Reading substitutions in an antibody Fv against a Mesorhizobium UTRA domain protein

The target is a UTRA domain-containing protein from an unclassified Mesorhizobium, possibly just one domain of it: EPASRRVAEGLGLARGSHVIRLETRGEADGQPVSRATGWFDAARFAGIDAAMAETGSVTASFQRFGIGDYLRQSTVLSARHADAADLADLNLQPGAIVLVTVAVNVTPDGQPIQFAETRFPAERVELKISAL

The starting Fv is: VH: EVQLVESGGGLIQPGGSLRLSCAASGLTLEYHIISWVRQAPGKGLEWVSVIYSDGDTAYADSVKGRFTISRDNSKNTLYLQMNSLRAEDTAVYYCARIHPLKQSWGQGTLVTVSS VL: DIQMTQSPSSLSASVGDRVTITCQASQDIGDELNWYQQKPGKAPKLLIYDAIFLQTGVPSRFSGSGSGTDFTFTISSLQPEDIATYYCQQSGDEKLTFGQGTRLEIK

The predicted pose of the binder on its target:
């Protein structure tokens, strides 16, 4: 799919560059606790969707592309009211709040590999942010 | 700690050429969107050029055909080759890393085109 | 080419005032409009992206609104440190055109 401007900027690409979009789910006790969306440069990561289906892990999938380690560059946290997709995806009622994280994952030398957005149902999930 | 440091500005006569440099530390320029933006003394900001991670480039119409953006990945340095300079090219030239979470800007380097 | 017309070109206000700056695009750019602050002698700083979202670390007194061709930047309660020139910038194409700027002074 064509990349949005912010996805393209995070990956160092021109807007509209082709990216692969992957969605993953987190559950606890039969309840959805997260929905994550990742975008990857399609030229560089061709076949990452198949690797994800086989391994079940973004980390393991990256190893097939020669990426053994990666870091989260930084994370932006926000909150919003759930939209229709959030209600279905996270099993929520109208008026519920979702927490959203946005981050760019990078190799240790700083090369962007993934633009990531994760939605969490605020009523079921707390996000702990610790300062040292 | 991302740092971008511009250099190569100076006084040049109309029709002359200059090459600006932007040296980066704390990031690998090859992986990012890097732009040149200029500002004439007492005037507003004007976008000049961009280079993407894959090497694609774009230019403002006012500089197209005269300016060339390039990158030397082995030196982690961005360049702006400015040819056929005109008085209206007089400005402070900034390099900037464009990123959805944080932008980084250099301090600028002054180019003066005057007879 | 997308042109950006910003108004006013300068304005003077008192601490605590609500300040409004507008920006008009020559064609529909959706929400792809950024706002920058530039203090004298310094590089520009991104305040607002995609018309309404505050960049990390930007005080909540700054806000943006609008879509399509008409956009508004607001400082809800002006502070002394907000003396600067403010620019809108379209991001609807790769050319990233800036408005001409609004110089804000404190009375």
């Amino acid at each position: 799919e064509p990349a949005s401007r912010r996805v393209a900027e995070g990956l160092g690409l021109a807007r509209g560059s082709h990216v692969i979009r992957l969605e993953t789910r987190g559950e606890a006790d039969g309840q959805p606790v997260s929905r994550a969306t990742g975008w990857f440069d399609a030229a560089r990561f061709a076949g990452i969707d198949a690797a994800m289906a086989e391994t079940g892990s973004v980390t393991a999938s990256f190893q097939r592309f020669g990426i053994g380690d990666y870091l989260r560059q930084s994370t932006v946290l926000s909150a919003r009211h759930a939209d229709a997709a959030d209600l279905a995806d996270l099993n929520l009622q109208p008026g519920a709040i979702v927490l959203v994280t946005v981050a760019v994952n990078v190799t240790p030398d700083g090369q962007p590999i993934q633009f990531a957005e994760t939605r969490f149902p605020a009523e079921r999930v707390e996000l702990k942010i610790s300062a040292l | 700690e991302v740092q971008l440091v511009e250099s190569g500005g100076g006084l040049i006569q109309p029709g002359g050429s200059l090459r600006l440099s932007c040296a980066a530390s704390g990031l690998t320029l090859e992986y990012h969107i890097i732009s040149w933006v200029r500002q004439a003394p007492g005037k507003g900001l004007e976008w000049v050029s961009v280079i993407y991670s894959d090497g694609d480039t774009a230019y403002a119409d006012s500089v197209k055909g005269r300016f060339t953006i390039s990158r030397d990945n082995s030196k982690n340095t961005l360049y702006l080759q400015m040819n056929s300079l005109r008085a209206e090219d007089t400005a402070v030239y900034y390099c900037a890393r464009i990123h959805p979470l944080k932008q980084s800007w250099g301090q600028g380097t002054l180019v003066t085109v005057s007879s | 080419d997308i042109q950006m017309t910003q108004s006013p070109s300068s304005l003077s206000a008192s601490v605590g005032d609500r300040v409004t700056i507008t920006c008009q695009a020559s064609q529909d750019i959706g929400d792809e409009l950024n706002w920058y602050q530039q203090k004298p002698g310094k590089a520009p700083k991104l305040l607002i992206y995609d018309a309404i979202f505050l960049q990390t670390g930007v005080p909540s007194r700054f806000s943006g609104s609008g879509s399509g061709t008409d956009f508004t930047f607001t400082i809800s309660s002006l502070q002394p440190e907000d003396i600067a020139t403010y620019y809108c910038q379209q991001s609807g194409d790769e050319k990233l055109t800036f408005g001409q700027g609004t110089r804000l002074e404190i009375k």

Binder residues carry H: or L: for the heavy or light chain, and target residues have no prefix. Numbering runs sequentially along each chain, without an antibody scheme. All structures and binding changes here are computed predictions, not observations.

The site includes a helix bearing Arg5, Arg6 and Glu9, the following Gly12 to Arg15 loop, a strand surface around Val76, and the Asp109 to Pro112 loop. Initially, the light chain meets Arg5 and Arg15, while the heavy chain spans both loops and reaches Val76. Each step is compared with the incumbent, the best design so far.

Step 1, L:p.Asp50Gln in CDR-L2, scores below the incumbent. The aspartate forms a salt bridge with Arg5, which neutral glutamine cannot do. Losing the charge is a plausible cause, although the variant has no reliable modelled pose.

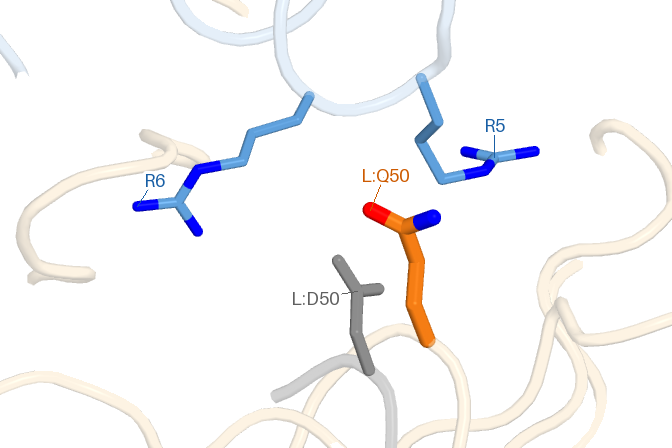
L:p.Asp50Gln near Arg5 and Arg6, with the old side chain gray, the new one orange and target residues blue. Here and below, any dashes link polar atoms that lie close in one sampled model; some don't hold up in repeat predictions, and the text doesn't count them.

Step 2, H:p.Tyr31Gly in CDR-H1, is predicted to weaken binding. The tyrosine hydrogen-bonds to Asp109 and lies along the loop through Pro112. The variant's placement is uncertain, but glycine has no side chain to cover that surface.

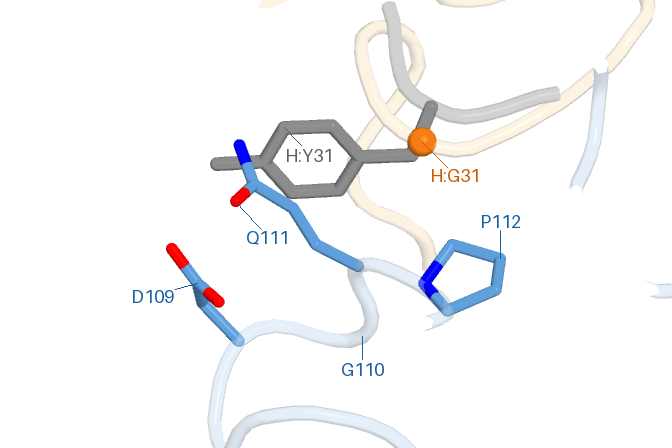
H:p.Tyr31Gly beside the Asp109 to Pro112 loop.

In step 3, H:p.Tyr52Gln in CDR-H2 is predicted to be damaging. The ring rests against Leu13 and Ala14, and a flexible amide probably suits this nonpolar patch less well. The new contacts cannot be assigned reliably.

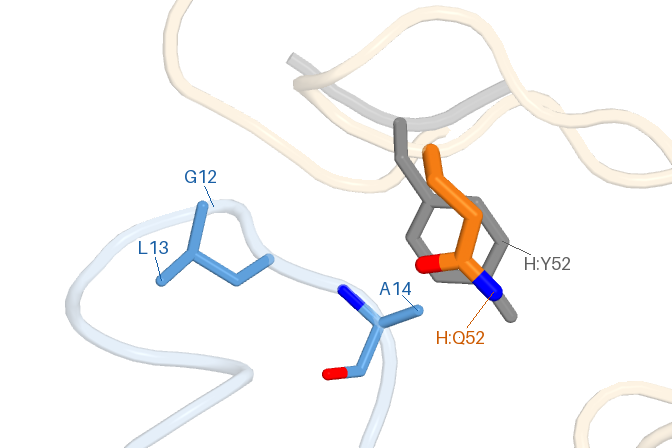
H:p.Tyr52Gln overlaid on the earlier pose, near Gly12, Leu13 and Ala14.

Step 4 combines H:p.Tyr52Asp, H:p.Ser53Ala and L:p.Tyr49Phe, and scores below the incumbent. It removes the same ring and alters H:Ser53, which shares a backbone hydrogen bond with Gly12. Framework residue L:Tyr49 has no stable contact to lose. With no dependable pose, the blame cannot be divided.

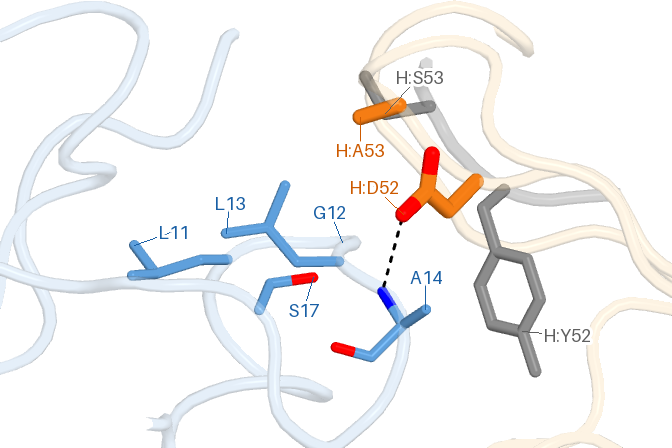
H:p.Tyr52Asp and H:p.Ser53Ala beside Leu11 to Ala14 and Ser17.

Together, H:p.Tyr52Arg, L:p.Asp50Glu and L:p.Ser91Arg are predicted to weaken binding in step 5. The original residues contact Leu13 and Ala14, Arg5, and Arg15, respectively. Arginine at L:91 in CDR-L3 might be repelled by the target's arginines, but the modelled complex is too uncertain to tell.

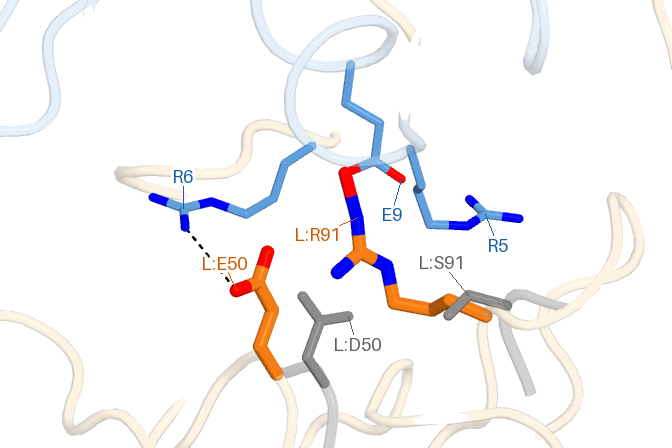
L:p.Ser91Arg and L:p.Asp50Glu with Arg5, Arg6 and Glu9.

Step 6, H:p.Ser53Asp with H:p.Ile98Gln, scores below the incumbent, still the starting design. H:Ile98 in CDR-H3 has no persistent target contact here, whereas H:Ser53 sits against Gly12, where a carboxylate may fit poorly. No trustworthy pose is available to check this.

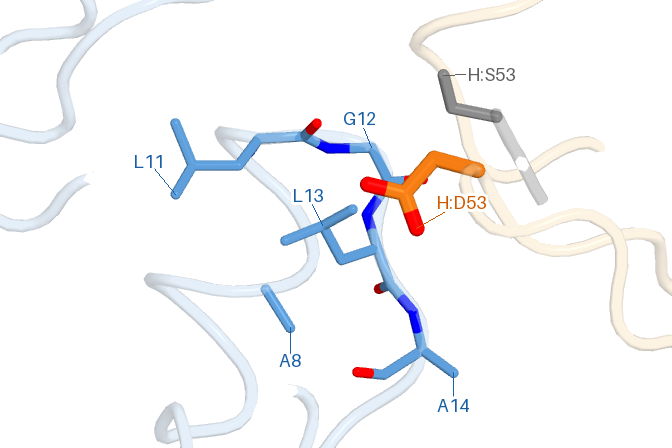
H:p.Ser53Asp overlaid on the earlier pose, near Ala8 and Leu11 to Ala14.

Step 7, L:p.Leu96Arg in CDR-L3, is predicted to strengthen binding and is carried forward. Leucine makes no lasting contact, while arginine forms a salt bridge with Glu9. H:Ser53 also gains a hydrogen bond to the Gly12 backbone. These gains apparently outweigh placing a positive charge near Arg5.

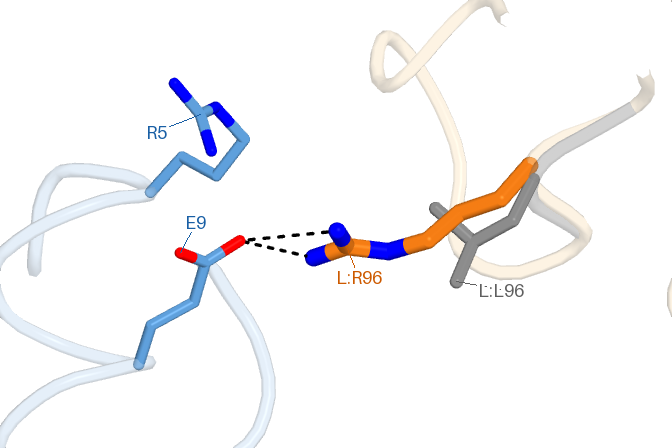
L:p.Leu96Arg with Arg5 and Glu9.

In step 8, H:p.Tyr31His, H:p.Tyr52Val and L:p.Arg96Ser score far below the new incumbent. Both loop-covering tyrosines shrink, and serine cannot form the Glu9 salt bridge. The losses may add up, though the model settles on no clear pose.

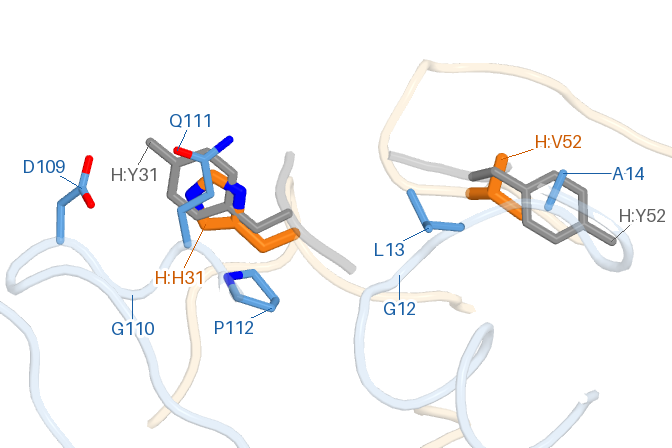
H:p.Tyr31His and H:p.Tyr52Val with Gly12 to Ala14 and Asp109 to Pro112.

Step 9 brings H:p.Tyr31His, H:p.Arg97Gly and L:p.Arg96Tyr, and is predicted to be severely damaging. The partners of Asp109 and Glu9 are again replaced, and the new geometry is unresolved. H:Arg97 has no consistent target contact, but glycine there could loosen CDR-H3.

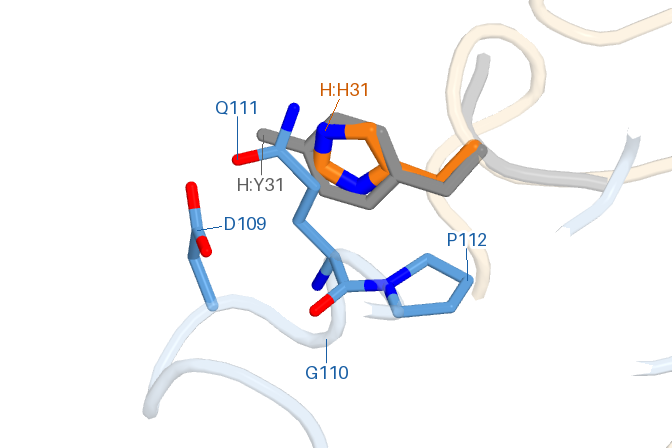
H:p.Tyr31His beside Asp109, Gly110, Gln111 and Pro112.

Step 10, H:p.Asp54Lys with L:p.Ser91Thr, scores above the incumbent and replaces it. In CDR-H2, an aspartate with no steady partner becomes a lysine that lies against Leu13 and forms a salt bridge with Asp41. Threonine keeps the backbone hydrogen bond to Arg15 and adds packing against Arg5. H:Ser53 loses the bond gained in step 7. Either substitution could be driving the improvement.

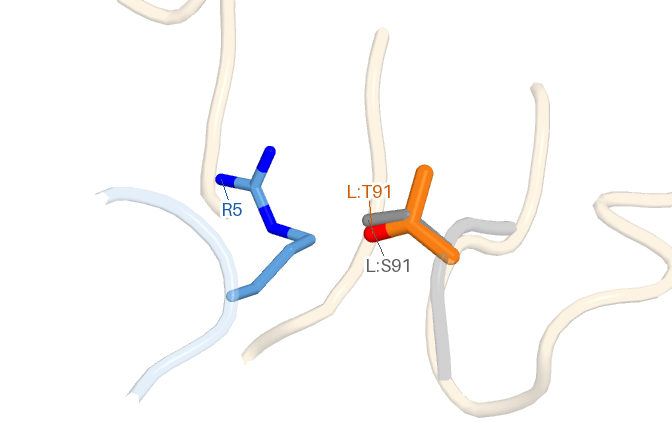
L:p.Ser91Thr next to Arg5.

Step 11, H:p.Lys54Val, is predicted to weaken binding. Valine holds neither Leu13 nor Asp41. This isolated change suggests that lysine's reach, its charge or both are useful here.

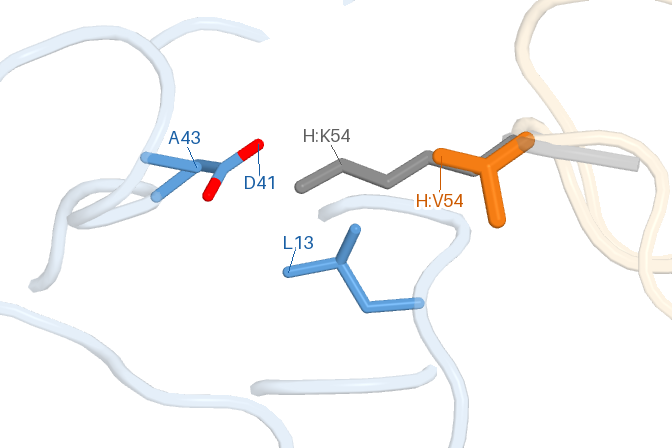
H:p.Lys54Val with Leu13, Asp41 and Ala43.

In step 12, H:p.Thr28Ile, H:p.Leu101Phe and H:p.Lys102Ser are predicted to be advantageous as a set, and all are kept. In CDR-H1, H:28 trades a hydrogen bond to the Asp109 backbone for packing against that residue. In CDR-H3, H:Leu101 by now touches Ser74, Val76 and Val102; phenylalanine covers Val76, Val102 and Ala103, a nonpolar surface that plausibly suits a ring. H:102 has no stable contact before or after.

Elsewhere, L:Glu32 gains packing against Arg5, L:Asp50 gains a salt bridge with Arg6, and L:Arg96 is no longer close to Arg5. H:Pro100 loses its backbone hydrogen bond to Arg6 and its contact with Phe115. No single substitution can be credited.

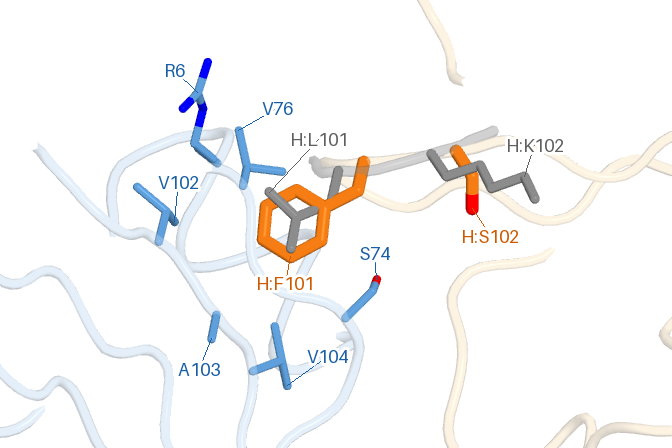
H:p.Leu101Phe and H:p.Lys102Ser near Arg6, Ser74, Val76 and Val102 to Val104.

Step 13, comprising H:p.Tyr31Leu, H:p.Lys54Phe and L:p.Tyr49Phe, scores far below the incumbent. The new side chains cannot reproduce the Asp109 hydrogen bond or the Asp41 salt bridge. L:Tyr49 only grazes Val76, so the heavy-chain changes seem likelier causes, though no reliable pose supports that reading.

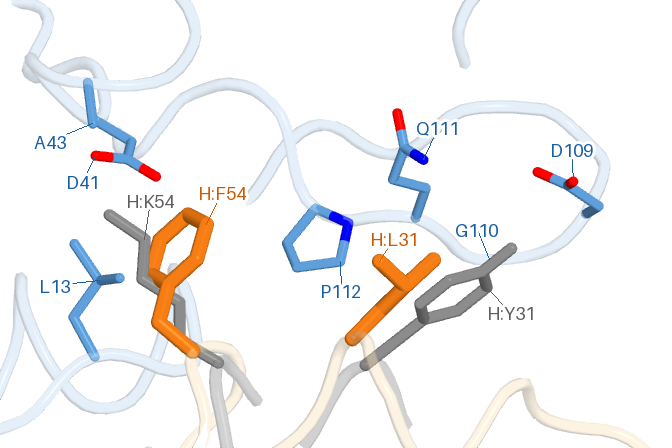
H:p.Tyr31Leu and H:p.Lys54Phe with Leu13, Asp41 and Asp109 to Pro112.

Step 14 pairs H:p.Lys54Leu with L:p.Asp50Trp and is predicted to weaken binding greatly. Leucine retains Leu13 but loses Asp41, and tryptophan leans on Arg6 in place of salt bridges to Arg5 and Arg6. The L:Glu32 bridge to Arg15 also disappears, as does the packing H:Ile98 has acquired against Glu9. L:Phe53 now meets Val76 and Ser78, and L:Thr91 adds a backbone hydrogen bond to Arg5, but these apparently cannot make up for the lost charge pairs.

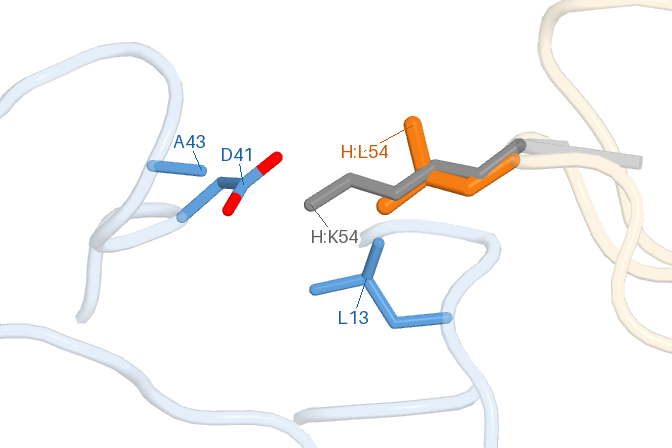
H:p.Lys54Leu near Leu13, Asp41 and Ala43.

In step 15, H:p.Lys54Gly and L:p.Thr91Ser score below the incumbent. Glycine gives up Leu13 and Asp41. Serine merely brushes Arg5 and Arg15, whereas threonine hydrogen-bonds to both and packs against Arg5. Both losses may contribute.

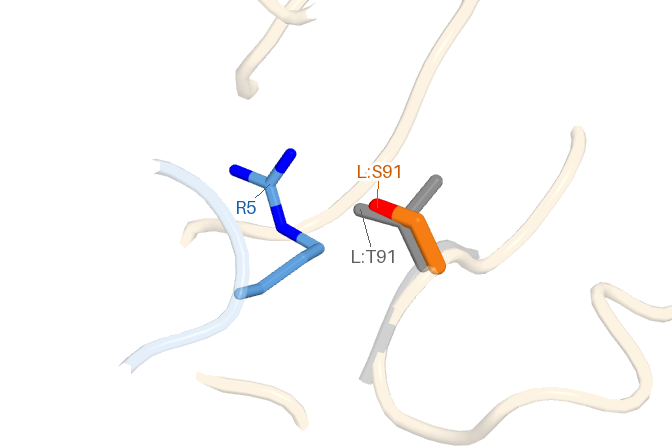
L:p.Thr91Ser beside Arg5.

Step 16, L:p.Glu32Leu with L:p.Gly92Leu, is predicted to be damaging. Leucine at L:32 in CDR-L1 still touches Arg5 but loses the salt bridges to Arg5 and Arg15, and L:Arg96 again sits near Arg5. Since L:92 keeps its backbone hydrogen bond to Arg15, poorer charge matching is the likelier explanation.

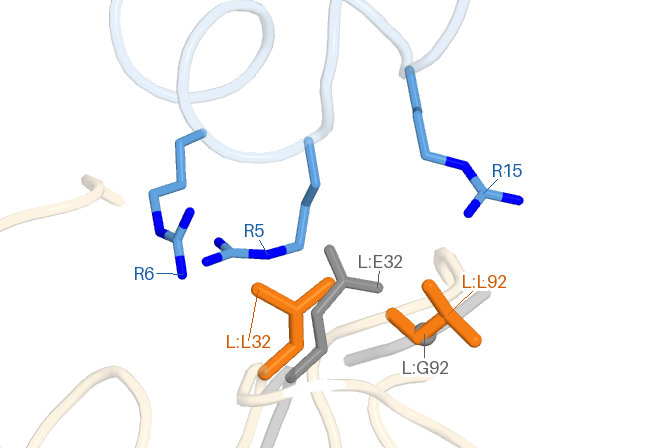
L:p.Glu32Leu and L:p.Gly92Leu with Arg5, Arg6 and Arg15.

With H:p.Ile33Thr and H:p.Tyr52Phe, step 17 scores below the incumbent. The CDR-H1 isoleucine packs against Glu9 and Gly12, while threonine only skims Gly12 and Leu13. Phenylalanine preserves the Leu13 and Ala14 contacts, and H:Phe101 picks up Ser74. That points toward reduced packing at H:33, without excluding a role for the tyrosine hydroxyl.

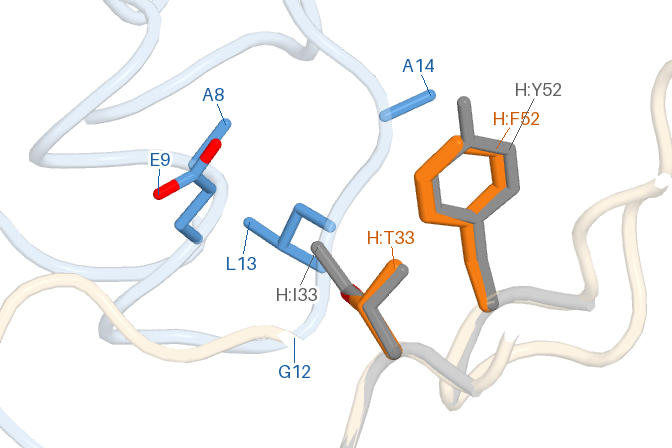
H:p.Tyr52Phe and H:p.Ile33Thr near Ala8, Glu9 and Gly12 to Ala14.

The best design overall comes from step 12 and carries H:p.Thr28Ile, H:p.Asp54Lys, H:p.Leu101Phe, H:p.Lys102Ser, L:p.Ser91Thr and L:p.Leu96Arg. It scores far above the start, with moderate confidence in its predicted interface.

Its sequence is: VH: EVQLVESGGGLIQPGGSLRLSCAASGLILEYHIISWVRQAPGKGLEWVSVIYSKGDTAYADSVKGRFTISRDNSKNTLYLQMNSLRAEDTAVYYCARIHPFSQSWGQGTLVTVSS VL: DIQMTQSPSSLSASVGDRVTITCQASQDIGDELNWYQQKPGKAPKLLIYDAIFLQTGVPSRFSGSGSGTDFTFTISSLQPEDIATYYCQQTGDEKRTFGQGTRLEIK

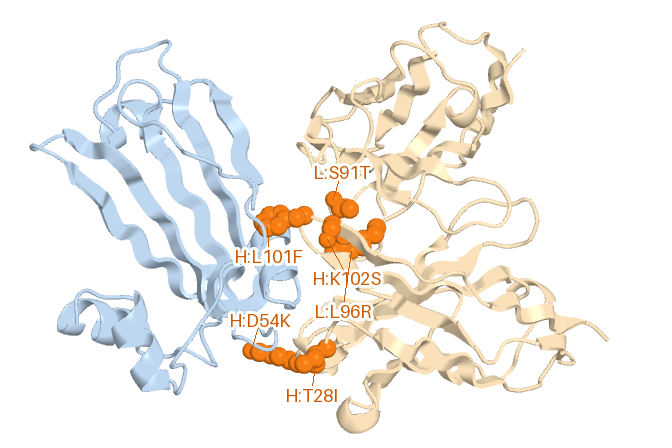
The whole final complex, with the target pale blue, the binder pale orange and side chains that differ from the start as orange spheres.

For this target, the predictions favor matched charges: acidic L:Glu32 and L:Asp50 facing the Arg5, Arg6 and Arg15 cluster, and long basic side chains at L:96 for Glu9 and H:54 for Asp41. They also favor tyrosine at H:31 along the Asp109 loop, a ring at H:52 over Leu13 and Ala14, and isoleucine at H:33 against Glu9 and Gly12. Threonine at L:91 and phenylalanine at H:101 fit Arg5 and the Val76 surface, respectively, though their support comes only from combined substitutions. The backbone hydrogen bonds from H:Ser53 to Gly12 and L:Gly92 to Arg15 look worth preserving. On these predictions, avoid stripping the rings from H:31 and H:52, and avoid exchanging a salt bridge for a neutral side chain, even one that still touches the target.